Engineer: The target is a MarR family transcriptional regulator from Bacillota: MNELDLYRSLSRNNNLSKSEMNVVIYCYNEKHTSKEIASYLGWKSPNIARLLIAMFNKGLLTRQQLEDKKTYIYTTDNSSPLLELE

The starting nanobody, numbered sequentially along its chain, is: QVQLQESGGGLVQAGGSLRLSCAASGIIFRGNVLAWYRQTPGKQRERIAIIDTDGNTFYVDSVKGRFTISRDDAKNTMYLQMNSLIPEDTAVYYCNLFLISEEGNEHFWGRGTQVTVSS

Backbone model:
Amino acid sequence: MNELDLYRSLSRNNNLSKSEMNVVIYCYNEKHTSKEIASYLGWKSPNIARLLIAMFNKGLLTRQQLEDKKTYIYTTDNSSPLLELE
Amino acid sequence: QVQLQESGGGLVQAGGSLRLSCAASGIIFRGNVLAWYRQTPGKQRERIAIIDTDGNTFYVDSVKGRFTISRDDAKNTMYLQMNSLIPEDTAVYYCNLFLISEEGNEHFWGRGTQVTVSS
């Protein structure tokens, strides 16, 4: 699925907030840190951490801890029931 | 070993109601995403209802207002209340658990229960 097709499908998806949709698109087939995602959205760090943890906990993202034991990278889990296209 | 078991399917007249249940062993519902899917012959399995870890629910348009998903984590059971059934609802209904973990997410499936809606 290309980015345009993903964008069209997500615009019809009532399961996601606007912020969640933007993160899903940004992290589709890509791995990004919370800092990179915050930059992409124009958000401050504490607010982005709350969003990303919530998205991980409901299965929209997977995450992997980096070697520094502090940093997570996030990627969209396109197998999530919340991302199924109508 | 993880097992999901649906019950409550059967034959019902159009306009009628059914309540499906799904019980699990070997895995806990709390902390995981639950969903109901359905499949008719020759079509792809369709996700029709989701209940997330916080109890928020989401439905496809074709069932919205008629079907209600709920969860009882203390009983390790989820439900699908199906009202105002129409023949197009005829399908095998599958319980789905979407396991959330640091090691990745994984779907677990029940065997399915047949729902048949007669006109």

Analyst: All structures and binding effects here are computed, and it would take experiments to confirm them.

Engineer: What does L99R do in the binder's CDR3?

Analyst: Computed binding goes up, and this mutant becomes the template. Neither leucine nor arginine keeps a steady contact with the target, so the contacts don't explain the gain.

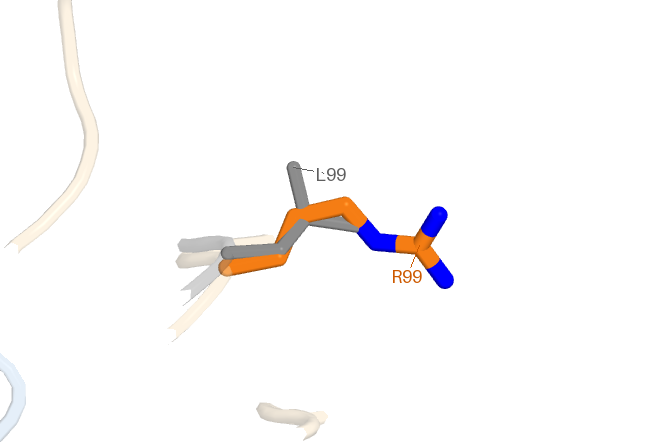
L99R, with no target residue near enough to draw; close-ups show the old side chain in gray, the new one in orange and target residues in blue. Dashes in these pictures mark polar contacts in a single prediction; the description keeps to bonds found in a majority of the models.

Engineer: And S101G, further along that loop?

Analyst: Computed binding stays about level, so the template keeps serine. Both residues only graze the target's F56, which suggests that the serine hydroxyl contributes little.

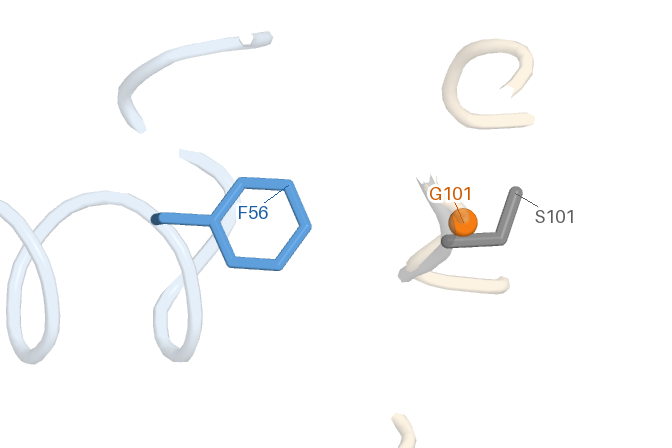
S101G with target residue F56.

Engineer: What about F98L, also in CDR3?

Analyst: It sends computed binding sharply down. The phenylalanine rests against the target's G59, S79, S80 and P81, while the leucine mutant has no reliable placement on the target. A flat ring probably covers these small loop residues better than a shorter, branched side chain. F98 stays.

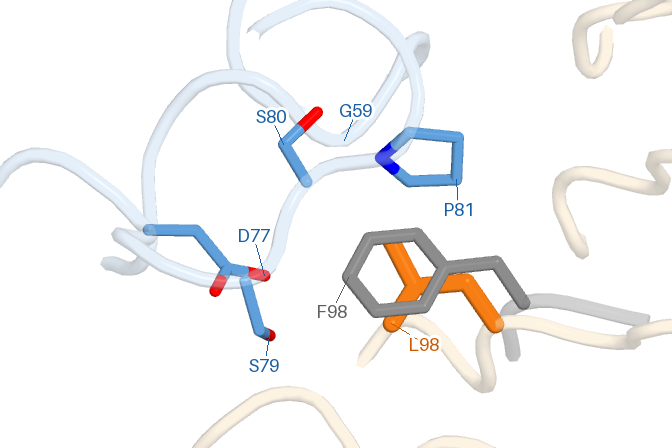
F98L with target residues G59, D77, S79, S80 and P81.

Engineer: How does N105Y fare in the same loop?

Analyst: Computed binding goes far down, and the template is unchanged. The asparagine hydrogen-bonds to the target's D77; with tyrosine, the complex cannot be modelled with confidence. The large ring may be unable to fit where a compact amide reaches the carboxylate.

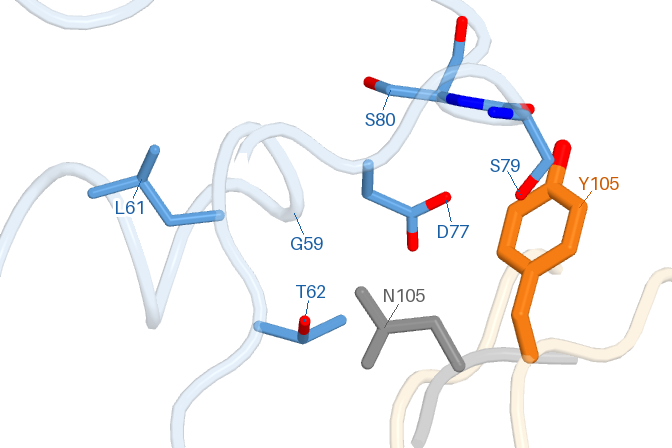
N105Y laid onto the template's pose, with target residues including D77, S79 and S80.

Engineer: Suppose CDR3 takes F98N/N105P/H107L together.

Analyst: Computed binding goes down steeply, so none is kept. Besides the ring at 98 and the amide at 105, this removes the binder's H107, which hydrogen-bonds to the backbone of target S79 and lies against P81. No dependable binding arrangement emerges, and the loss can't be assigned to any one substitution.

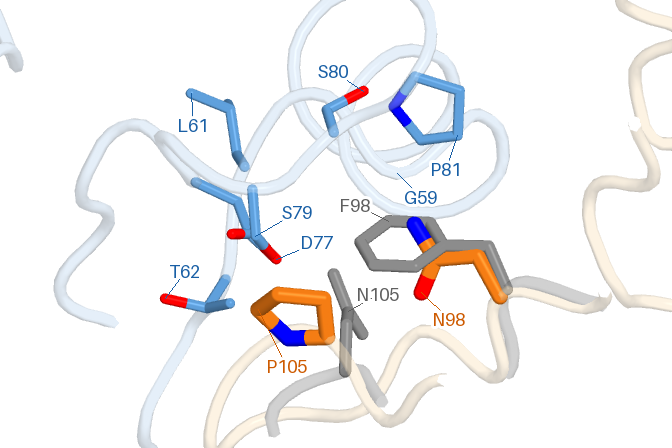
F98N and N105P laid onto the template's pose, with target residues including D77, S79, S80 and P81.

Engineer: What happens with I50V in CDR2?

Analyst: Computed binding goes up, making this the template. Valine touches the target's P81 and L82, as isoleucine does, but its neighbors shift. The binder's V33 moves from target K58 onto P81 and L82. In the framework, R47 gains a salt bridge to target E84, Y37 stops resting against E84, and D61 no longer sits near the like charge of target E86. The smaller side chain may let the surfaces settle together better.

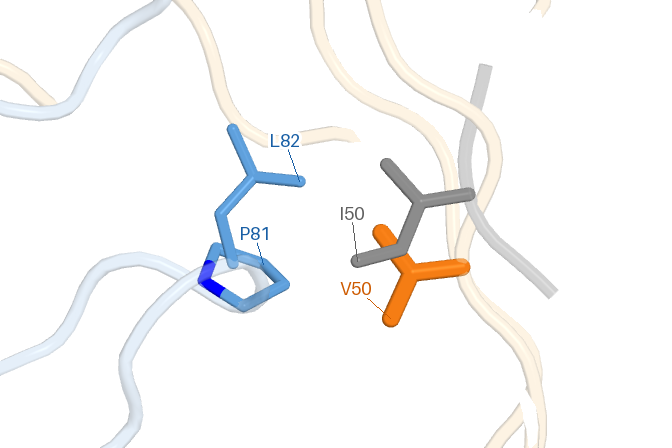
I50V with target residues P81 and L82.

Engineer: How about V33Y in CDR1?

Analyst: Down goes computed binding, by a wide margin, and valine stays. It now nestles against the target's P81 and L82, whereas the tyrosine mutant has no convincing docked position. That nonpolar patch probably lacks room for a ring here.

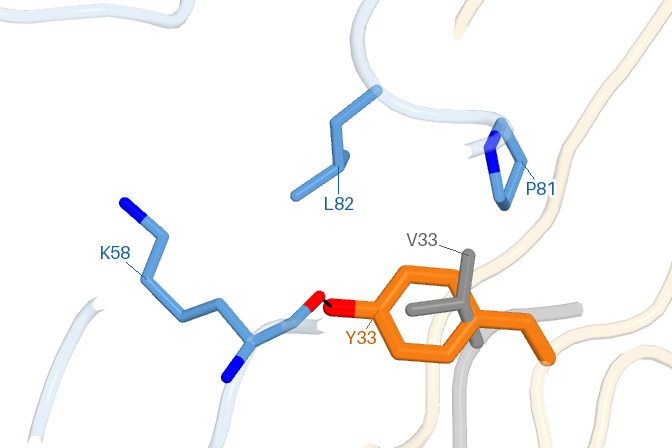
V33Y with target residues K58, P81 and L82.

Engineer: Back in CDR3, what does E102D do?

Analyst: Computed binding hardly moves, so glutamate remains. The shorter aspartate preserves the salt bridge to the target's R63. It loses contact with target F56, but the binder's I100 picks that up, perhaps compensating.

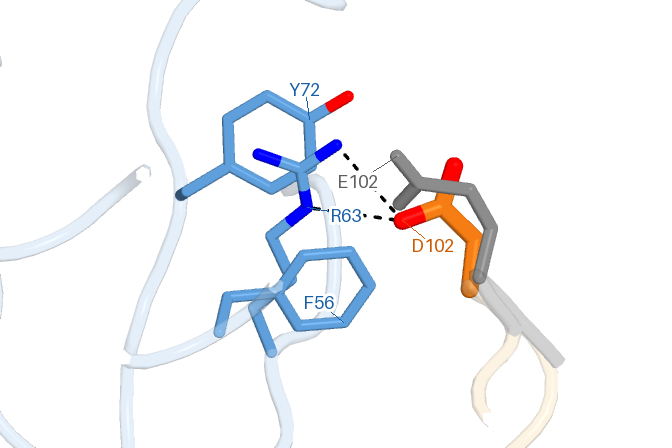
E102D with target residues F56, R63 and Y72.

Engineer: And F98Y?

Analyst: With this one computed binding goes up, and it joins the template. The ring still lies against the target's D77, S79, S80 and P81, though no longer G59, and tyrosine adds a hydrogen bond to D77. The binder's Y37 also regains its packing against target E84. Keeping the ring while offering the carboxylate a hydroxyl plausibly explains the gain.

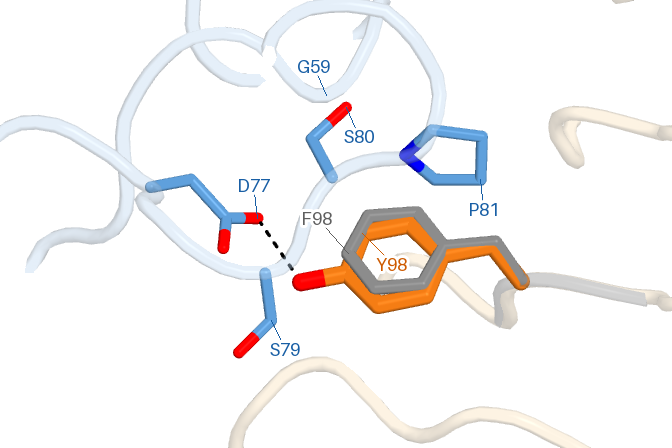
F98Y with target residues G59, D77, S79, S80 and P81.

Engineer: What comes of N105E?

Analyst: Computed binding goes a long way down, and asparagine is retained. The mutant has no trustworthy fit to inspect, but glutamate would replace a hydrogen-bond donor to the target's D77 with a like charge. Since tyrosine also fares badly, this position seems to need both a donor and a compact shape.

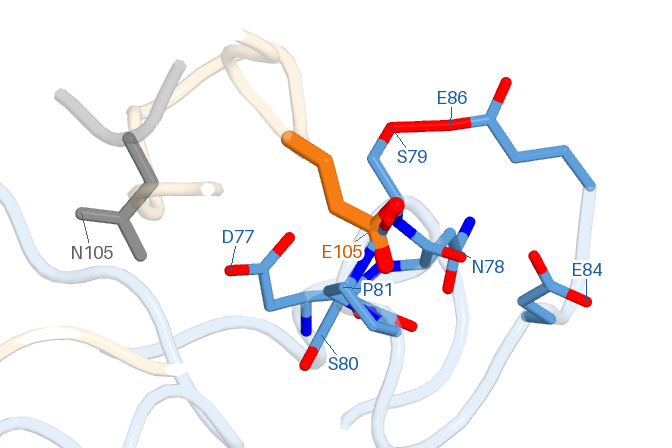
N105E laid onto the template's pose, with target residues including D77, S79, S80 and P81.

Engineer: What about N56K in CDR2?

Analyst: Computed binding is essentially unchanged, and so is the template. The asparagine has no lasting target contact, and lysine merely brushes the target's N15, apparently too lightly to matter.

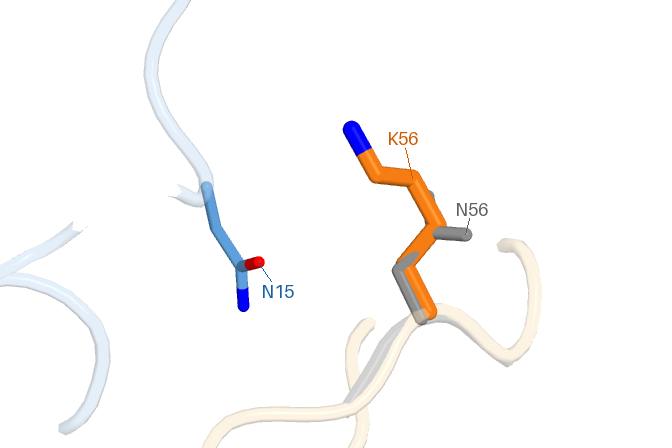
N56K with target residue N15.

Engineer: And F58W, nearby in the binder?

Analyst: Again computed binding holds about steady, so phenylalanine stays. It leans on the target's N13, while tryptophan only skims N15, and the binder's A35 loses touch with target P81. A larger ring seems to offer nothing extra to this polar loop.

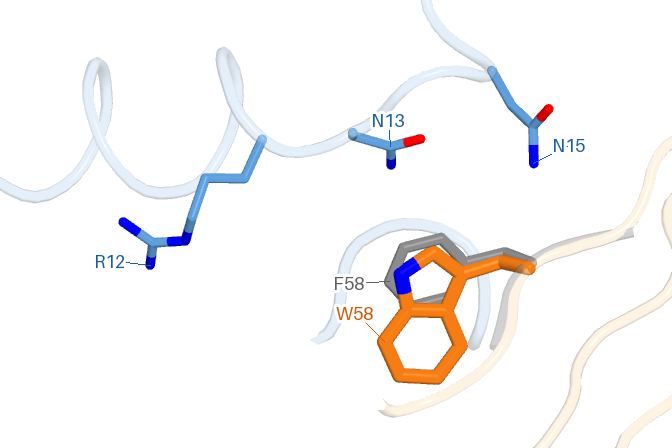
F58W with target residues R12, N13 and N15.

Engineer: How does Y98M compare with the template?

Analyst: Computed binding goes down heavily, and tyrosine stays. Methionine touches the target's G59, S80 and P81, but gives up S79 and the hydrogen bond to D77. The binder's Y37 also loses its hydrogen bond and packing with target E84, and R47 comes off target P81. Together with leucine, this suggests that hydrophobicity cannot stand in for the ring.

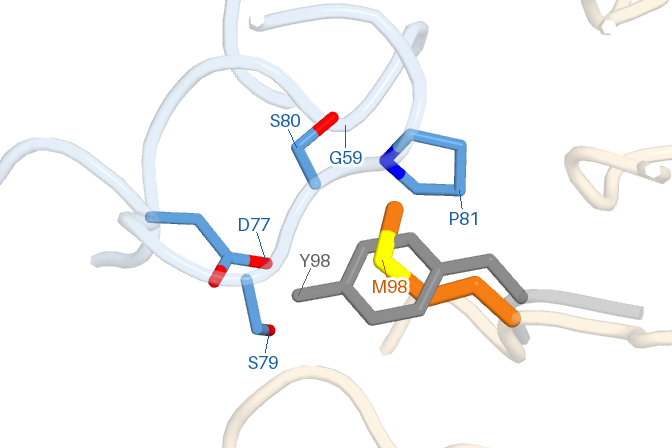
Y98M with target residues G59, D77, S79, S80 and P81.

Engineer: What does E102G do?

Analyst: It leaves computed binding much the same and isn't carried forward. Glycine loses the salt bridge to the target's R63 and scarcely reaches F56. Meanwhile, the binder's R47 trades its salt bridge with target E84 for a hydrogen bond to the backbone of target N13. The charge pair at 102 therefore looks dispensable.

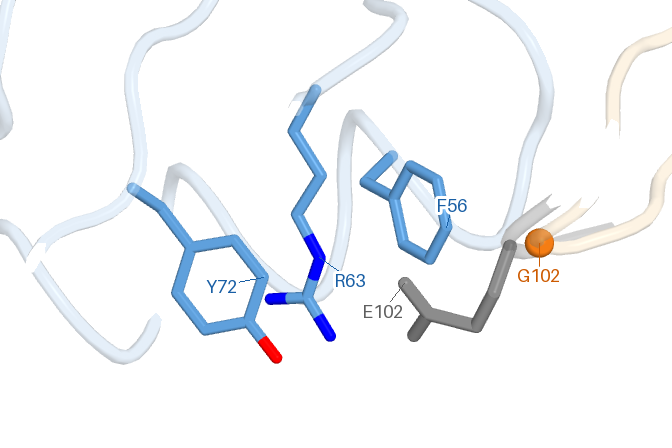
E102G with target residues F56, R63 and Y72.

Engineer: What if Y98W/I100V/E102D are combined?

Analyst: Computed binding goes far down, leaving the template as it is. The mutant's position on the target is uncertain. Tryptophan removes the hydroxyl facing target D77 and adds bulk, while valine shortens a side chain that lies along the target's N57, K58 and G59. E102D alone is neutral on an earlier template, so suspicion falls on the other two, without separating them.

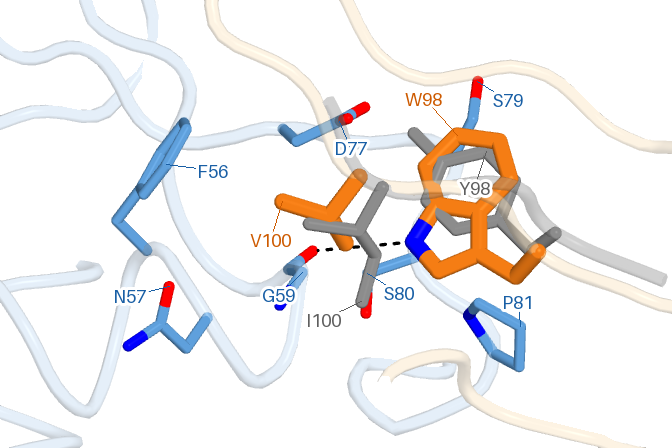
Y98W and I100V with target residues including N57, G59, D77 and P81.

Engineer: And N56K/T57A/F58D in CDR2?

Analyst: Computed binding goes up, and all three enter the template. The binder's K56 now rests on target N14 and makes a backbone hydrogen bond with N15. The backbone hydrogen bond at binder position 57 switches from target N15 to N14. Where phenylalanine touched target N13, D58 lies against N14 and hydrogen-bonds to its backbone. The binder's D52 also gains a hydrogen bond to target N15, although R47 loses its salt bridge to target E84.

Engineer: Which substitution is responsible?

Analyst: None is isolated as the cause, and N56K alone changes little. The set as a whole seems to suit an asparagine-rich loop, which offers many hydrogen-bond partners.

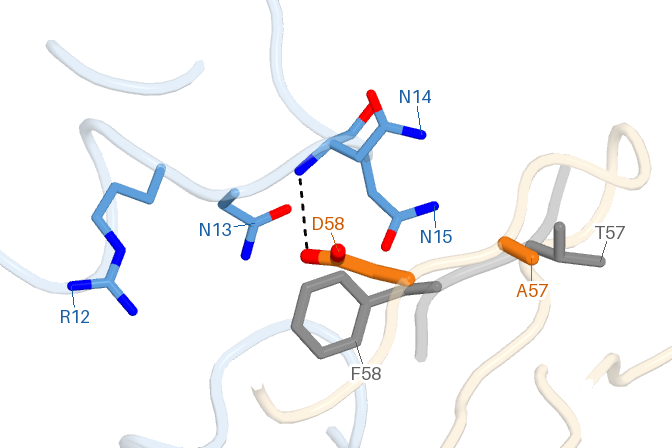
F58D and T57A with target residues R12, N13, N14 and N15.

Engineer: What about D52Q, in the same binder loop?

Analyst: Computed binding goes down sharply, so aspartate stays. Glutamine still touches the target's N15 and L82, but the hydrogen bond to N15 is gone. The binder's K56 loses its hold on target N14 and N15, and A35 leaves target P81, though A57 gains a backbone hydrogen bond to N15. The short carboxylate may keep the loops aligned.

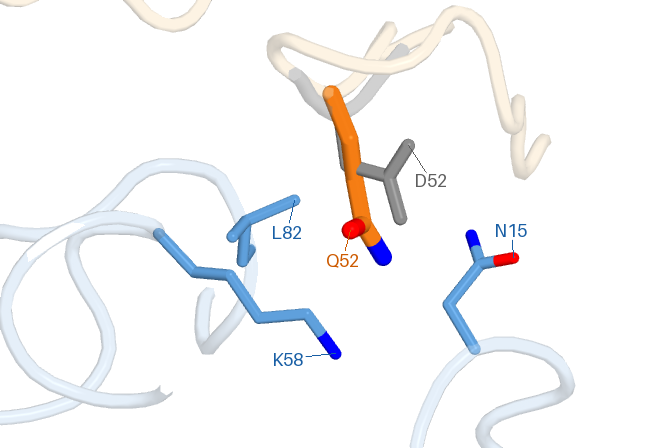
D52Q with target residues N15, K58 and L82.

Engineer: And D52F?

Analyst: This too takes computed binding far down and is dropped. Phenylalanine touches the target's L82 but cannot hydrogen-bond to N15. The binder's V33, A35 and R47 lose their packing against target L82, P81 and E84, respectively. Both replacements at 52 are larger and uncharged, so size, charge or both could matter.

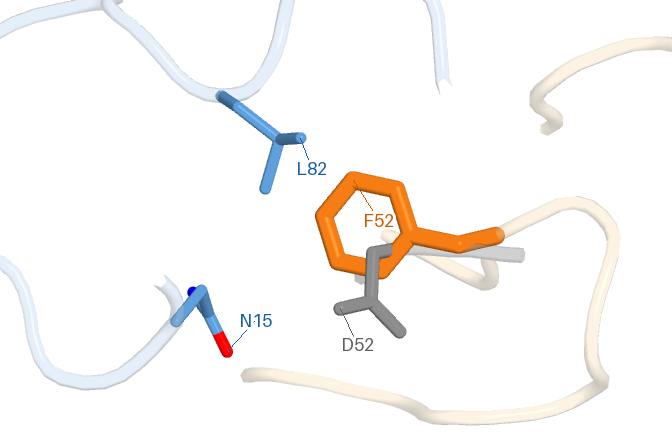
D52F with target residues N15 and L82.

Engineer: How does D58Q turn out?

Analyst: Computed binding goes down, though less drastically, and the template keeps aspartate. Glutamine gives up the hydrogen bond to the backbone of target N14 and only grazes N13, N15 and L82. The binder's A57 gains a backbone hydrogen bond to target N15, but D52 loses its bond to that residue and K56 loses its contacts with N14 and N15. D58 thus appears to support the surrounding network.

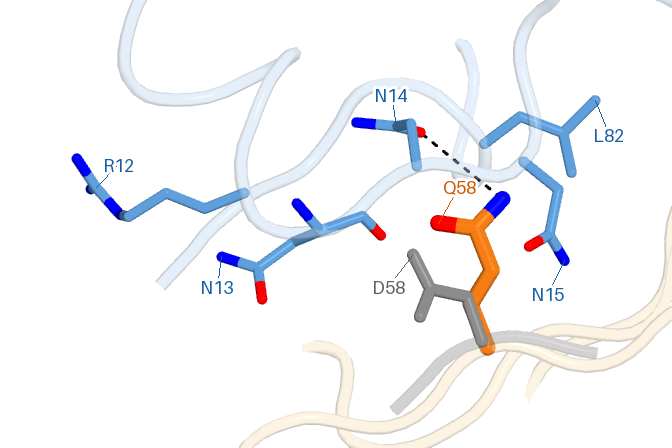
D58Q with target residues R12, N13, N14, N15 and L82.

Engineer: Which design is best overall?

Analyst: The one carrying I50V/N56K/T57A/F58D/F98Y/L99R. Its computed binding is far above the starting design's, and its interface is predicted with confidence.

Its sequence is: QVQLQESGGGLVQAGGSLRLSCAASGIIFRGNVLAWYRQTPGKQRERIAVIDTDGKADYVDSVKGRFTISRDDAKNTMYLQMNSLIPEDTAVYYCNLYRISEEGNEHFWGRGTQVTVSS

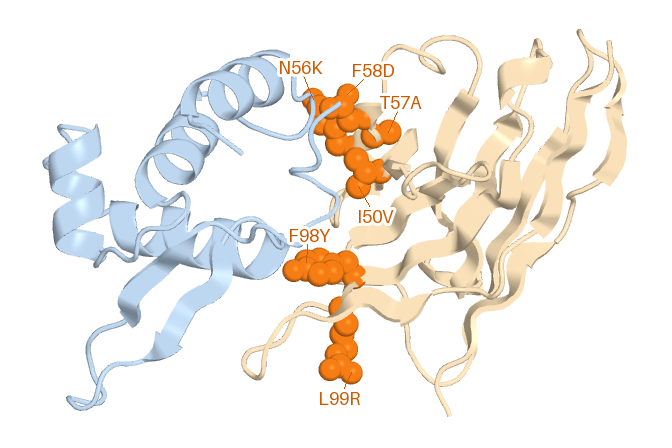
The whole final complex, with the target pale blue, the binder pale orange and side chains that differ from the start as orange spheres.

Engineer: So what does this target want from a binder?

Analyst: The predictions favor a close fit to the target's loop from D77 to E84. In the binder, that means a ring at 98, preferably tyrosine to hydrogen-bond with target D77, a compact donor like asparagine at 105, and small nonpolar side chains at 33 and 50 against target P81 and L82. The binder's A35, Y37, R47 and H107 also meet this loop, and I100 covers target N57 to G59, though none is tested alone.

At the target's N14 and N15, the predictions favor short hydrogen-bond acceptors, namely binder aspartates at 52 and 58, in the company of K56 and A57. Arginine at 99 is favored for reasons the contacts don't reveal, while 101 and 102 tolerate glycine. The things to avoid are a nonaromatic side chain at 98, a bulky ring at 33, 52 or 105, an acid at 105, and glutamine in place of either CDR2 aspartate facing those asparagines.